Mutating an antibody Fv against D-alanine--poly(phosphoribitol) ligase subunit 2

The target is bacterial D-alanine--poly(phosphoribitol) ligase subunit 2: METHMEELLRILKELRPDIDFNEKKALIDDGVLDSFDIVALVGEIGETFDVQIGVEGLVPENFNTVQAILGLINRLRDGE

The starting Fv, with its heavy chain (HC) and light chain (LC) each numbered sequentially: VH: EVTLKESGPALVKPTQTLTLTCTFSGFSQSDPGVEAGWIRQPPGKALEWLANIWGEYFKFYNPSLKNRLTISKDTSKNQVVLTMTNMDPVDTATYYCARIGARAFDVWGQGTMVTVSS VL: DIQMTQSPSSLSASVGDRVTITCLASEDISGRLAWYQQKPGKAPKLLIYAADDLESGVPSRFSGSGSGTDYTLTISSLQPEDFATYYCQQFYNGFWTFGGGTKVEIK

A model of the two together, with the target as the first chain:
């Protein structure tokens, strides 16, 4: 049984196997992820966690760290 | 058919702010998957990337110029807007806007020449 | 910042020649590289994306190859209309960078 963090890290590794996400900060602000990465990430998150990331959630502060992405996922699942 | 057209002043004085507008035809900037960018080229010199925008809030700036650049969308006019502050004669260049497709600039505008001089 | 070093800066070749242009990235960019052609007074035109994928409508004499830090654009049989400047550009991260360009002159 995977935790949400473990599932998220697997999604990120499959998307960008060349990036070590464990110590990364500012994934958007430092250009670590591009728009294509974000589009794919949003799609995989939606399918894996059964959530829908709306336009209001598509802001850099929700994607700049793995913790921020996980926080977005948890908020969307709690609010259903 | 998608086309892009740059518009803005041909002449700017040093220290002024440049505002350039890219107008899309045949495609909507309100589509959340659409990404666009700006590139410049000084006469006889190489291409230099300036900024990209995806959606309303995902903005990427050339780090050497980030303090001078702002990119935004005006979805009501189907436009992408670039501002560049504190213009200097070294900023004289042709400015292009381009659509980002398959991880590249796949459709380019014709470019607009901006001269910065007293 | 990922720097792209293009070589040569210029070359002269005859119609029918095989032309090779190289682009060296300052770090591994995992094939996230595009090639553009620019003719004098015109906007650049996309030739190749993702290192080796030919853009629709581009002649098959153009090809891309490479991996890691080393990338190559090849024109298998140079034509008169290929007289242009060629640029590589990395899209490995969100801070895109162009190479310095390679001017191809017909002898």
């Amino acid at each position: 049984m995977e935790t949400h963090m473990e599932e998220l890290l697997r999604i990120l590794k499959e998307l960008r196997p060349d990036i070590d996400f464990n110590e990364k900060k500012a994934l958007i602000d430092d250009g670590v992820l591009d728009s294509f990465d974000i589009v794919a990430l949003v799609g995989e998150i939606g399918e894996t966690f059964d959530v829908q990331i709306g336009v209001e959630g598509l802001v850099p502060e929700n994607f700049n760290t793995v913790q921020a992405i996980l926080g977005l996922i948890n908020r969307l699942r709690d609010g259903e | 058919e998608v086309t892009l057209k740059e518009s803005g002043p041909a002449l700017v004085k040093p220290t002024q702010t440049l505002t350039l507008t890219c107008t899309f035809s045949g495609f909507s900037q309100s589509d959340p998957g659409v990404e666009a960018g700006w590139i410049r080229q000084p006469p006889g010199k190489a291409l230099e990337w300036l900024a990209n925008i995806w959606g309303e809030y995902f903005k990427f700036y050339n780090p050497s110029l980030k303090n001078r650049l702002t990119i935004s969308k005006d979805t009501s006019k189907n436009q992408v807007v670039l501002t560049m502050t504190n213009m200097d004669p070294v900023d004289t260049a042709t400015y292009y806007c381009a659509r980002i497709g398959a991880r590249a600039f796949d459709v380019w505008g014709q470019g607009t020449m901006v001269t910065v001089s007293s | 910042d990922i720097q792209m070093t293009q070589s040569p800066s210029s070359l002269s070749a005859s119609v029918g020649d095989r032309v090779t242009i190289t682009c060296l990235a300052s770090e591994d960019i995992s094939g996230r590289l595009a090639w553009y052609q620019q003719k004098p007074g015109k906007a650049p035109k996309l030739l190749i994306y993702a290192a080796d994928d030919l853009e629709s409508g581009v002649p098959s004499r153009f090809s891309g190859s490479g991996s890691g830090t080393d990338y190559t654009l090849t024109i298998s049989s140079l034509q008169p209309e290929d007289f242009a400047t060629y640029y590589c550009q990395q899209f490995y991260n969100g801070f895109w960078t162009f190479g310095g360009g390679t001017k191809v002159e017909i002898k």

All structures and effects on binding described here are computed predictions, not measurements.

1. LC G94A, in CDR-L3, is predicted to diminish binding sharply relative to the starting design, which serves as the first running best. The glycine forms a backbone-to-backbone hydrogen bond with target G31, whereas the alanine mutant cannot be placed reliably on the target. Such a close approach of two backbones may leave no room for a methyl group, or may need a loop shape that glycine adopts most easily.

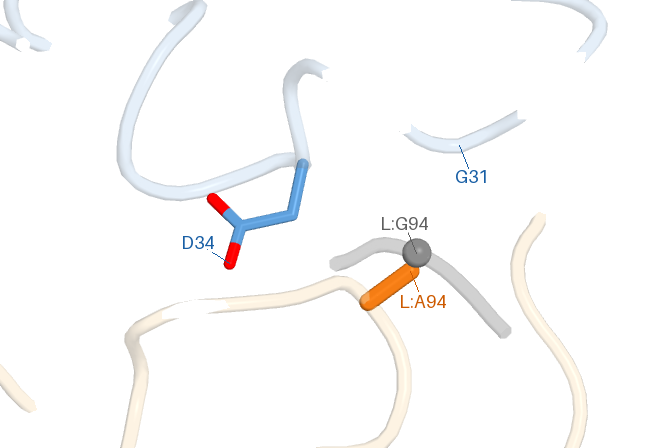
LC G94A beside target G31 and D34, with the old side chain in gray, the new one in orange and target residues in blue. Each close-up shows one of several predicted models, with close polar atoms joined by dashes; the text follows the consensus of the predictions, so the two can differ.

2. LC G94Q also gives a much lower predicted affinity. Glutamine can form hydrogen bonds of its own, but no dependable complex emerges to show it replacing the link to target G31. Since a small nonpolar side chain and a longer polar one fare alike, the position probably does best without a side chain.

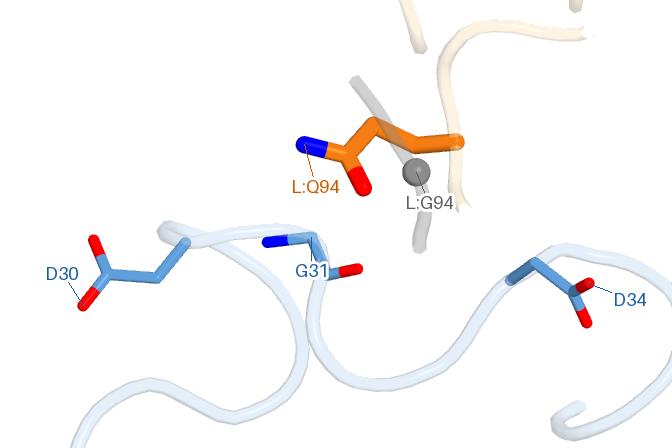
LC G94Q with target D30, G31 and D34.

3. HC F60I/R103T is predicted to diminish binding greatly. In the running best, HC F60 in CDR-H2 lies against target I28 and D34, and HC R103 in CDR-H3 rests on target F36. Both replacements are shorter and branch near the backbone, so they may not reach these partners. The mutant's binding mode is uncertain, and the loss cannot be assigned to either mutation alone.

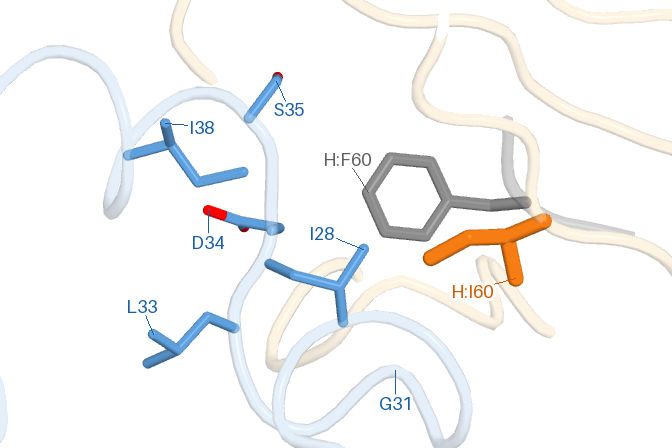
HC F60I overlaid on the running best's pose, with target I28, G31, L33, D34, S35 and I38.

4. With HC F58G, predicted affinity is far lower. This CDR-H2 phenylalanine sits in a hydrophobic patch formed by target I28, I38, L58, V59, P60 and F63. Glycine offers nothing to cover that surface and also makes the loop more flexible, either of which could explain why the mutant finds no convincing position on the target.

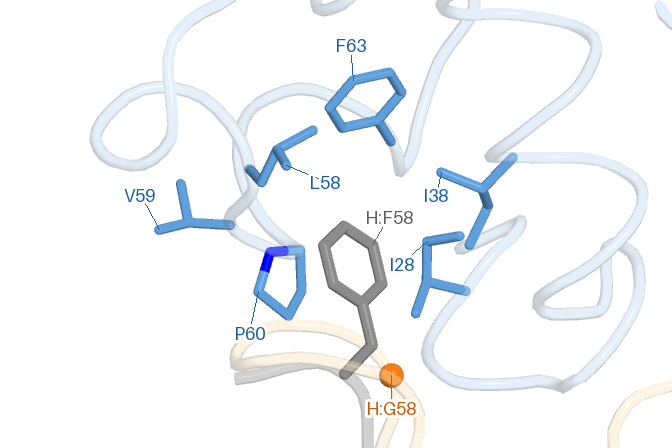
HC F58G overlaid on the running best's pose, among target I28, I38, L58, V59, P60 and F63.

5. HC R103Y is predicted to diminish binding severely. The arginine lies along target F36, and although tyrosine could in principle stack on that ring, the mutant yields no trustworthy complex. Target D34 and D37 flank F36 in the sequence, so a long, positively charged side chain may suit this area better than a rigid aromatic one.

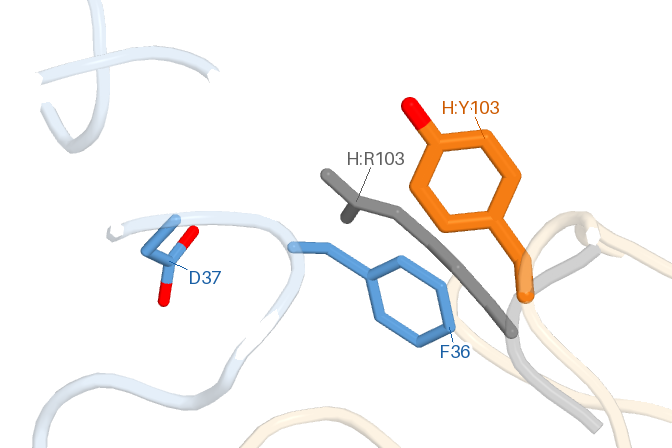
HC R103Y next to target F36 and D37.

6. For HC R103K, predicted affinity is again much lower. Lysine keeps the charge, yet the modelled complex is too uncertain to tell whether contact with target F36 survives. Charge alone therefore seems insufficient. Arginine's flat guanidinium group, which can lie against a ring and donate hydrogen bonds in several directions, may be what matters.

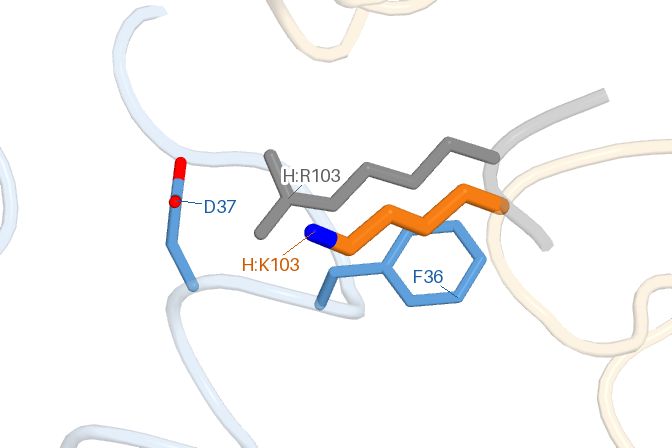
HC R103K next to target F36 and D37.

7. HC G101A, in CDR-H3, is predicted to boost binding. Alanine only grazes target F36, as glycine did, but nearby HC R103 gains contact with target D34. The benefit is plausibly indirect, with alanine restricting the loop's motion and helping to position its neighbors. This mutant becomes the running best.

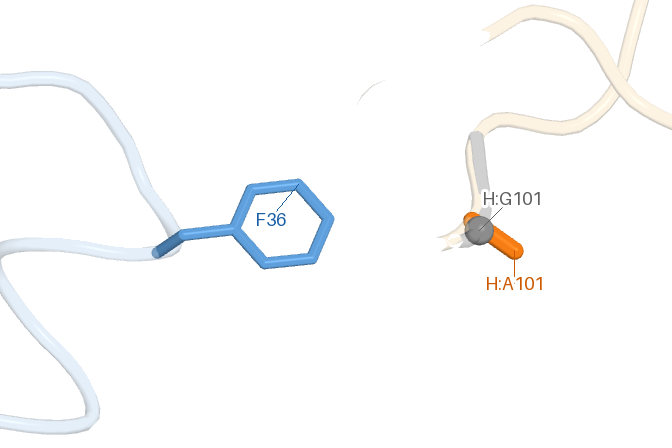
HC G101A near target F36.

8. Adding HC Q29L/LC S30I gives a higher predicted affinity. HC position 29, in CDR-H1, has no consistent contact with the target as either residue. In CDR-L1, LC I30 reaches target D18, where the serine had no lasting partner. LC R32 also gains a salt bridge to target D34, while HC R103 stops packing against that residue. The isoleucine supplies the visible new contact, but its share of the gain is not isolated. Both mutations are carried forward.

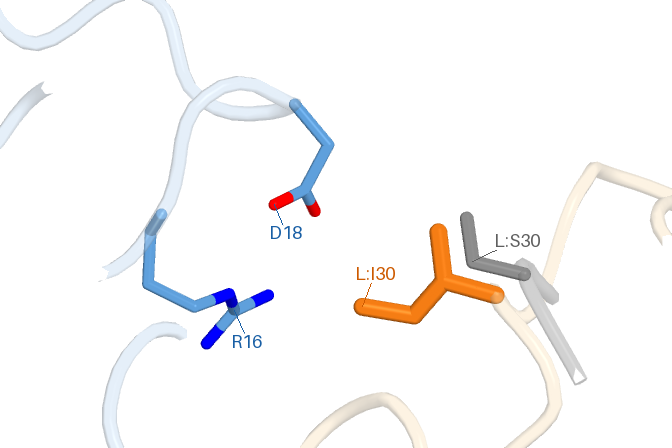
LC S30I with target R16 and D18.

9. HC E35T, in CDR-H1, is predicted to diminish binding. Glutamate hydrogen-bonds to target S35, whereas threonine hardly reaches it. HC F60 gains contact with target D34, but LC R32 loses its salt bridge there. Although threonine has a hydroxyl group, it appears too short to take over the glutamate's bond, and HC E35 stays.

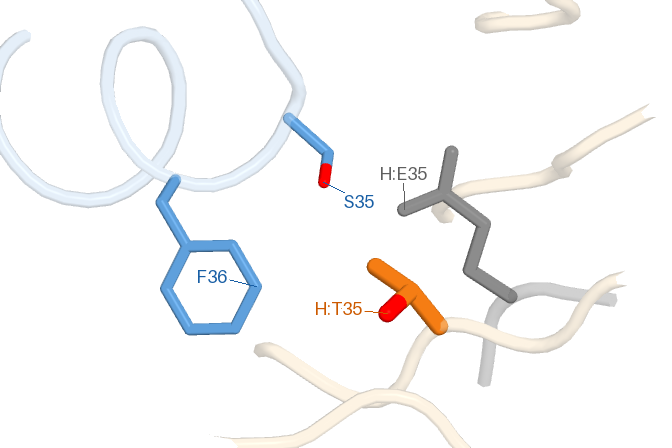
HC E35T with target S35 and F36.

10. Predicted affinity is higher with LC F91V, in CDR-L3. Both phenylalanine and valine make only marginal contact with target D34, so direct interactions do not explain the result. Elsewhere, HC F60 now meets target G31, which hints that the smaller residue lets the surrounding loops settle differently. The mutation joins the running best.

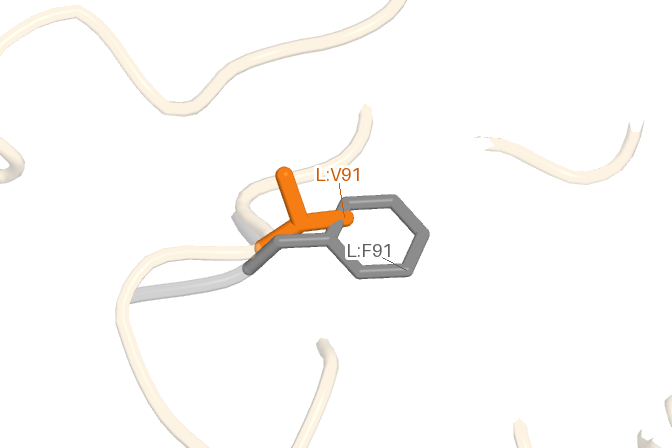
LC F91V, with no target residue close enough to be drawn.

11. LC V91I lowers predicted affinity. Isoleucine brushes target D34 just as valine does, but HC Y57 loses contact with target P60, and HC F60 with target G31. Valine is both the smallest and the most favored of the residues compared here, suggesting that extra bulk at this LC position disturbs how the HC meets the target.

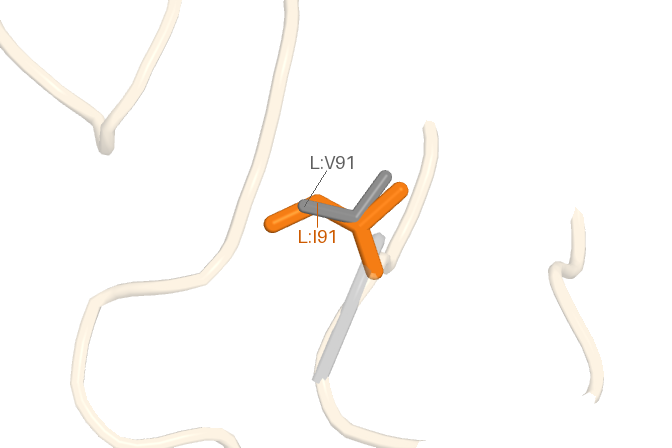
LC V91I, with no target residue near enough to appear.

12. HC W54S, in CDR-H2, is predicted to diminish binding. Tryptophan spreads across target S35, I38 and V39 on a helix, while serine retains only a glancing contact with S35. HC E35 picks up contact with target F36, which apparently cannot make up for uncovering the helix's hydrophobic side chains. The tryptophan is kept.

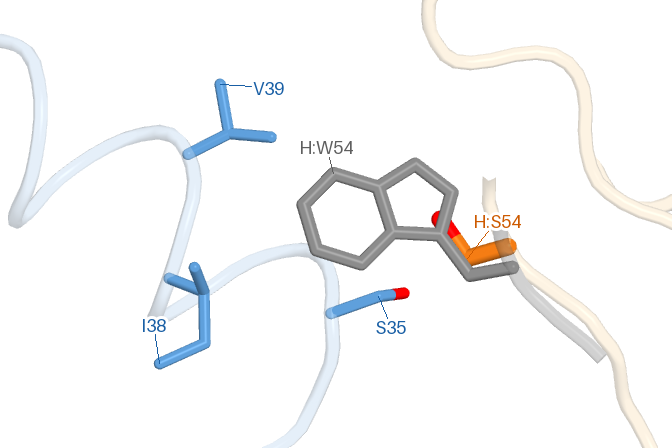
HC W54S facing target S35, I38 and V39.

13. HC R103S/LC F95T has a far lower predicted affinity. In the current running best, HC R103 forms salt bridges with target D34 and D37 as well as touching F36, and serine keeps only the F36 contact. In CDR-L3, LC F95 covers target D30 and G31, whereas threonine has no stable partner. Nearby contacts shift too, with HC I100 leaving target F36 and LC R32 meeting it. Lost charge pairing and lost aromatic packing could both contribute.

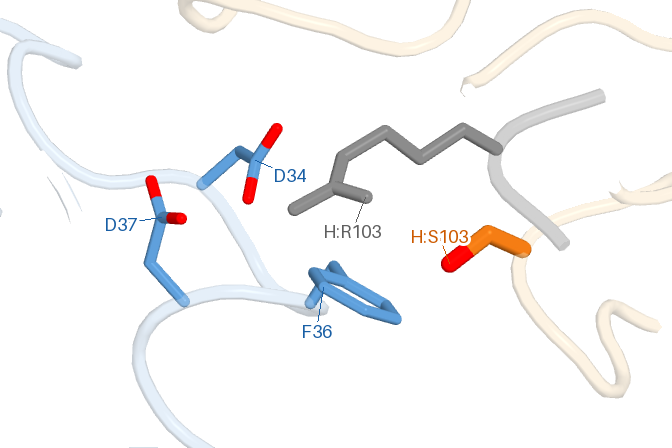
HC R103S with target D34, F36 and D37.

14. HC W54F/I100F is predicted to diminish binding substantially. HC F54 still meets target S35 and V39 but misses I38, which tryptophan reached. In CDR-H3, HC F100 contacts target F36 as isoleucine did. Farther away, HC Y57 and F60 lose their contacts with target P60 and G31, and LC Y92 loses its hydrogen bond to target R16. Both sites remain hydrophobic, so shape seems to matter, though the effects of the two mutations cannot be separated.

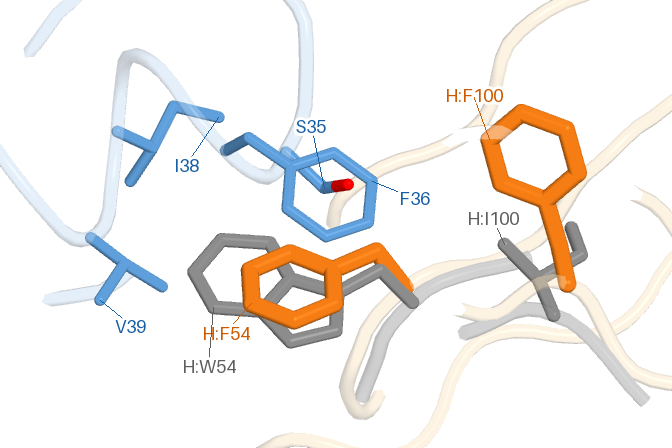
HC W54F/I100F with target S35, F36, I38 and V39.

15. HC A102V leaves predicted affinity essentially unchanged. This CDR-H3 position only skims target F36 with either side chain, so the added methyl groups seem to find little to bury. The contact between LC I30 and target D18, which comes and goes among these models, reappears without a clear benefit. The running best keeps its alanine.

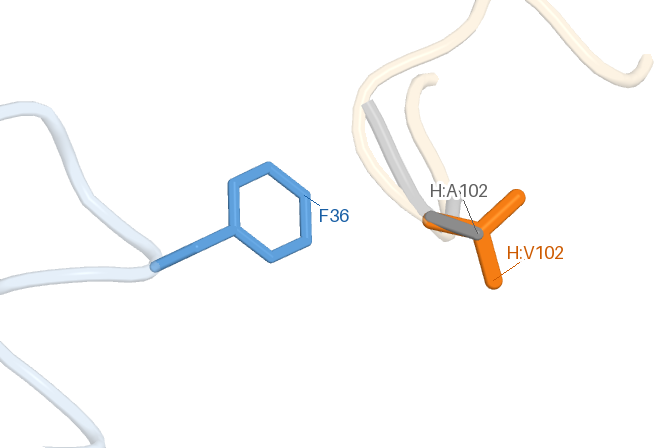
HC A102V near target F36.

16. With HC E35A/R103S, predicted affinity is much lower. Alanine cannot keep the hydrogen bond to target S35, and serine stays against target F36 but forfeits the salt bridges to D34 and D37. HC W54 and F60 find new packing partners, while HC Y57 slips off target P60 and HC I100 off target F36. The rearranged packing appears to be a poor substitute for the polar interactions removed together here.

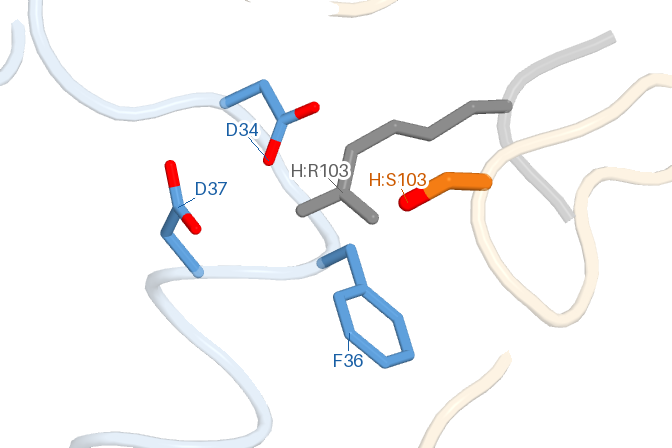
The HC R103S mutation of this pair, with target D34, F36 and D37.

17. HC R103L is predicted to diminish binding by a wide margin. Leucine preserves contact with target F36 but cannot pair with target D34 or D37. LC N93 gains a hydrogen bond to target R16 and contact with target V32, yet HC Y57, F60 and I100 all lose contacts. As a single mutation, this suggests that touching target F36 is not enough. Taken with the lysine mutant, it points to a need for both the charge and the shape of arginine.

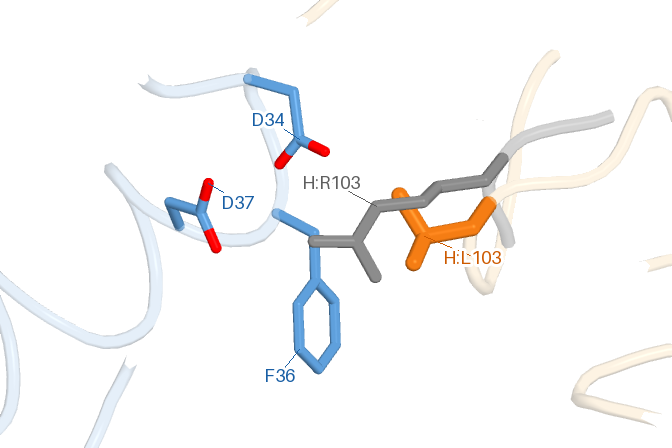
HC R103L with target D34, F36 and D37.

18. HC F58A/F60K gives a far lower predicted affinity. Alanine no longer engages the patch of target I28, I38, L58, V59 and P60, and lysine trades HC F60's contact with target G31 for a hydrogen bond to the backbone of target I28. HC W54 and Y57 also lose their hold on target V39 and P60. The result agrees with the earlier removal of the HC F58 ring, although the lysine may add to the loss.

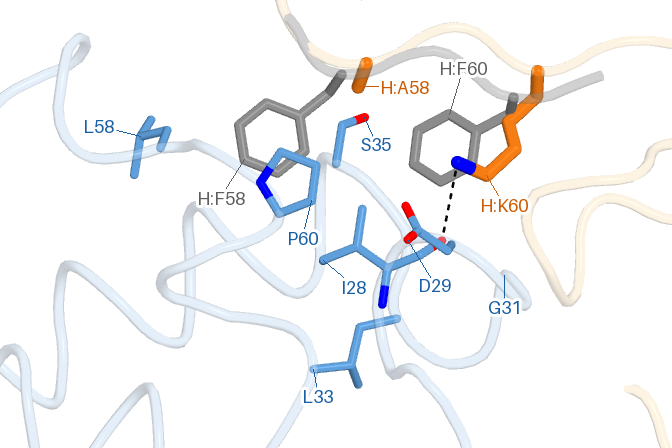
HC F58A/F60K with target I28, D29, G31, L33, S35, L58 and P60.

The best design overall is mutant 10, which carries HC Q29L/G101A and LC S30I/F91V. Its predicted affinity is far higher than that of the starting Fv, and its interface is modelled with confidence.

Its sequence is: VH: EVTLKESGPALVKPTQTLTLTCTFSGFSLSDPGVEAGWIRQPPGKALEWLANIWGEYFKFYNPSLKNRLTISKDTSKNQVVLTMTNMDPVDTATYYCARIAARAFDVWGQGTMVTVSS VL: DIQMTQSPSSLSASVGDRVTITCLASEDIIGRLAWYQQKPGKAPKLLIYAADDLESGVPSRFSGSGSGTDYTLTISSLQPEDFATYYCQQVYNGFWTFGGGTKVEIK

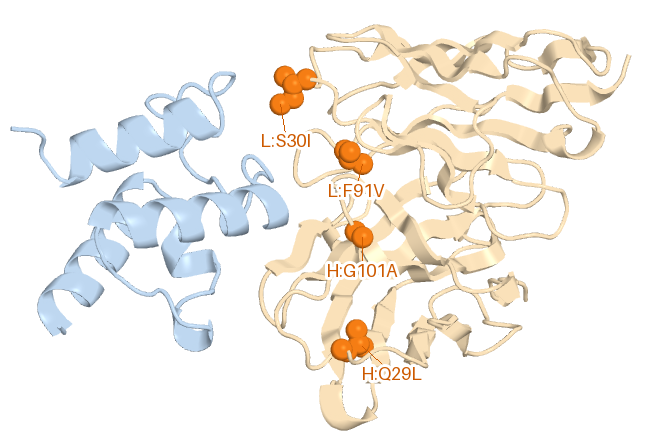
The whole final complex, with the target in pale blue, the binder in pale orange and the side chains that differ from the start as orange spheres.

Against this target, the predictions favor large aromatic side chains over the hydrophobic surface. HC F58 covers target I28, I38, L58, V59 and P60, with HC Y57 alongside, and HC W54 spans target S35, I38 and V39. Around the acidic target D34 and D37, they favor arginine at HC 103, which pairs with both while sharing target F36 with HC I100. LC R32 forms salt bridges with the same aspartates, and glutamate at HC 35 has the reach to hydrogen-bond to target S35. The target loop at D30 and G31 is best met by glycine at LC 94, supported by LC F95 and HC F60, while LC Y92 hydrogen-bonds to target R16 and D18.

The predicted gains come from outside these anchors: alanine at HC 101, valine at LC 91, and leucine at HC 29 together with isoleucine at LC 30. The predictions argue against adding a side chain at LC 94, going larger than valine at LC 91, shortening HC E35, stripping the rings from HC W54 or F58, or replacing HC R103, even with lysine.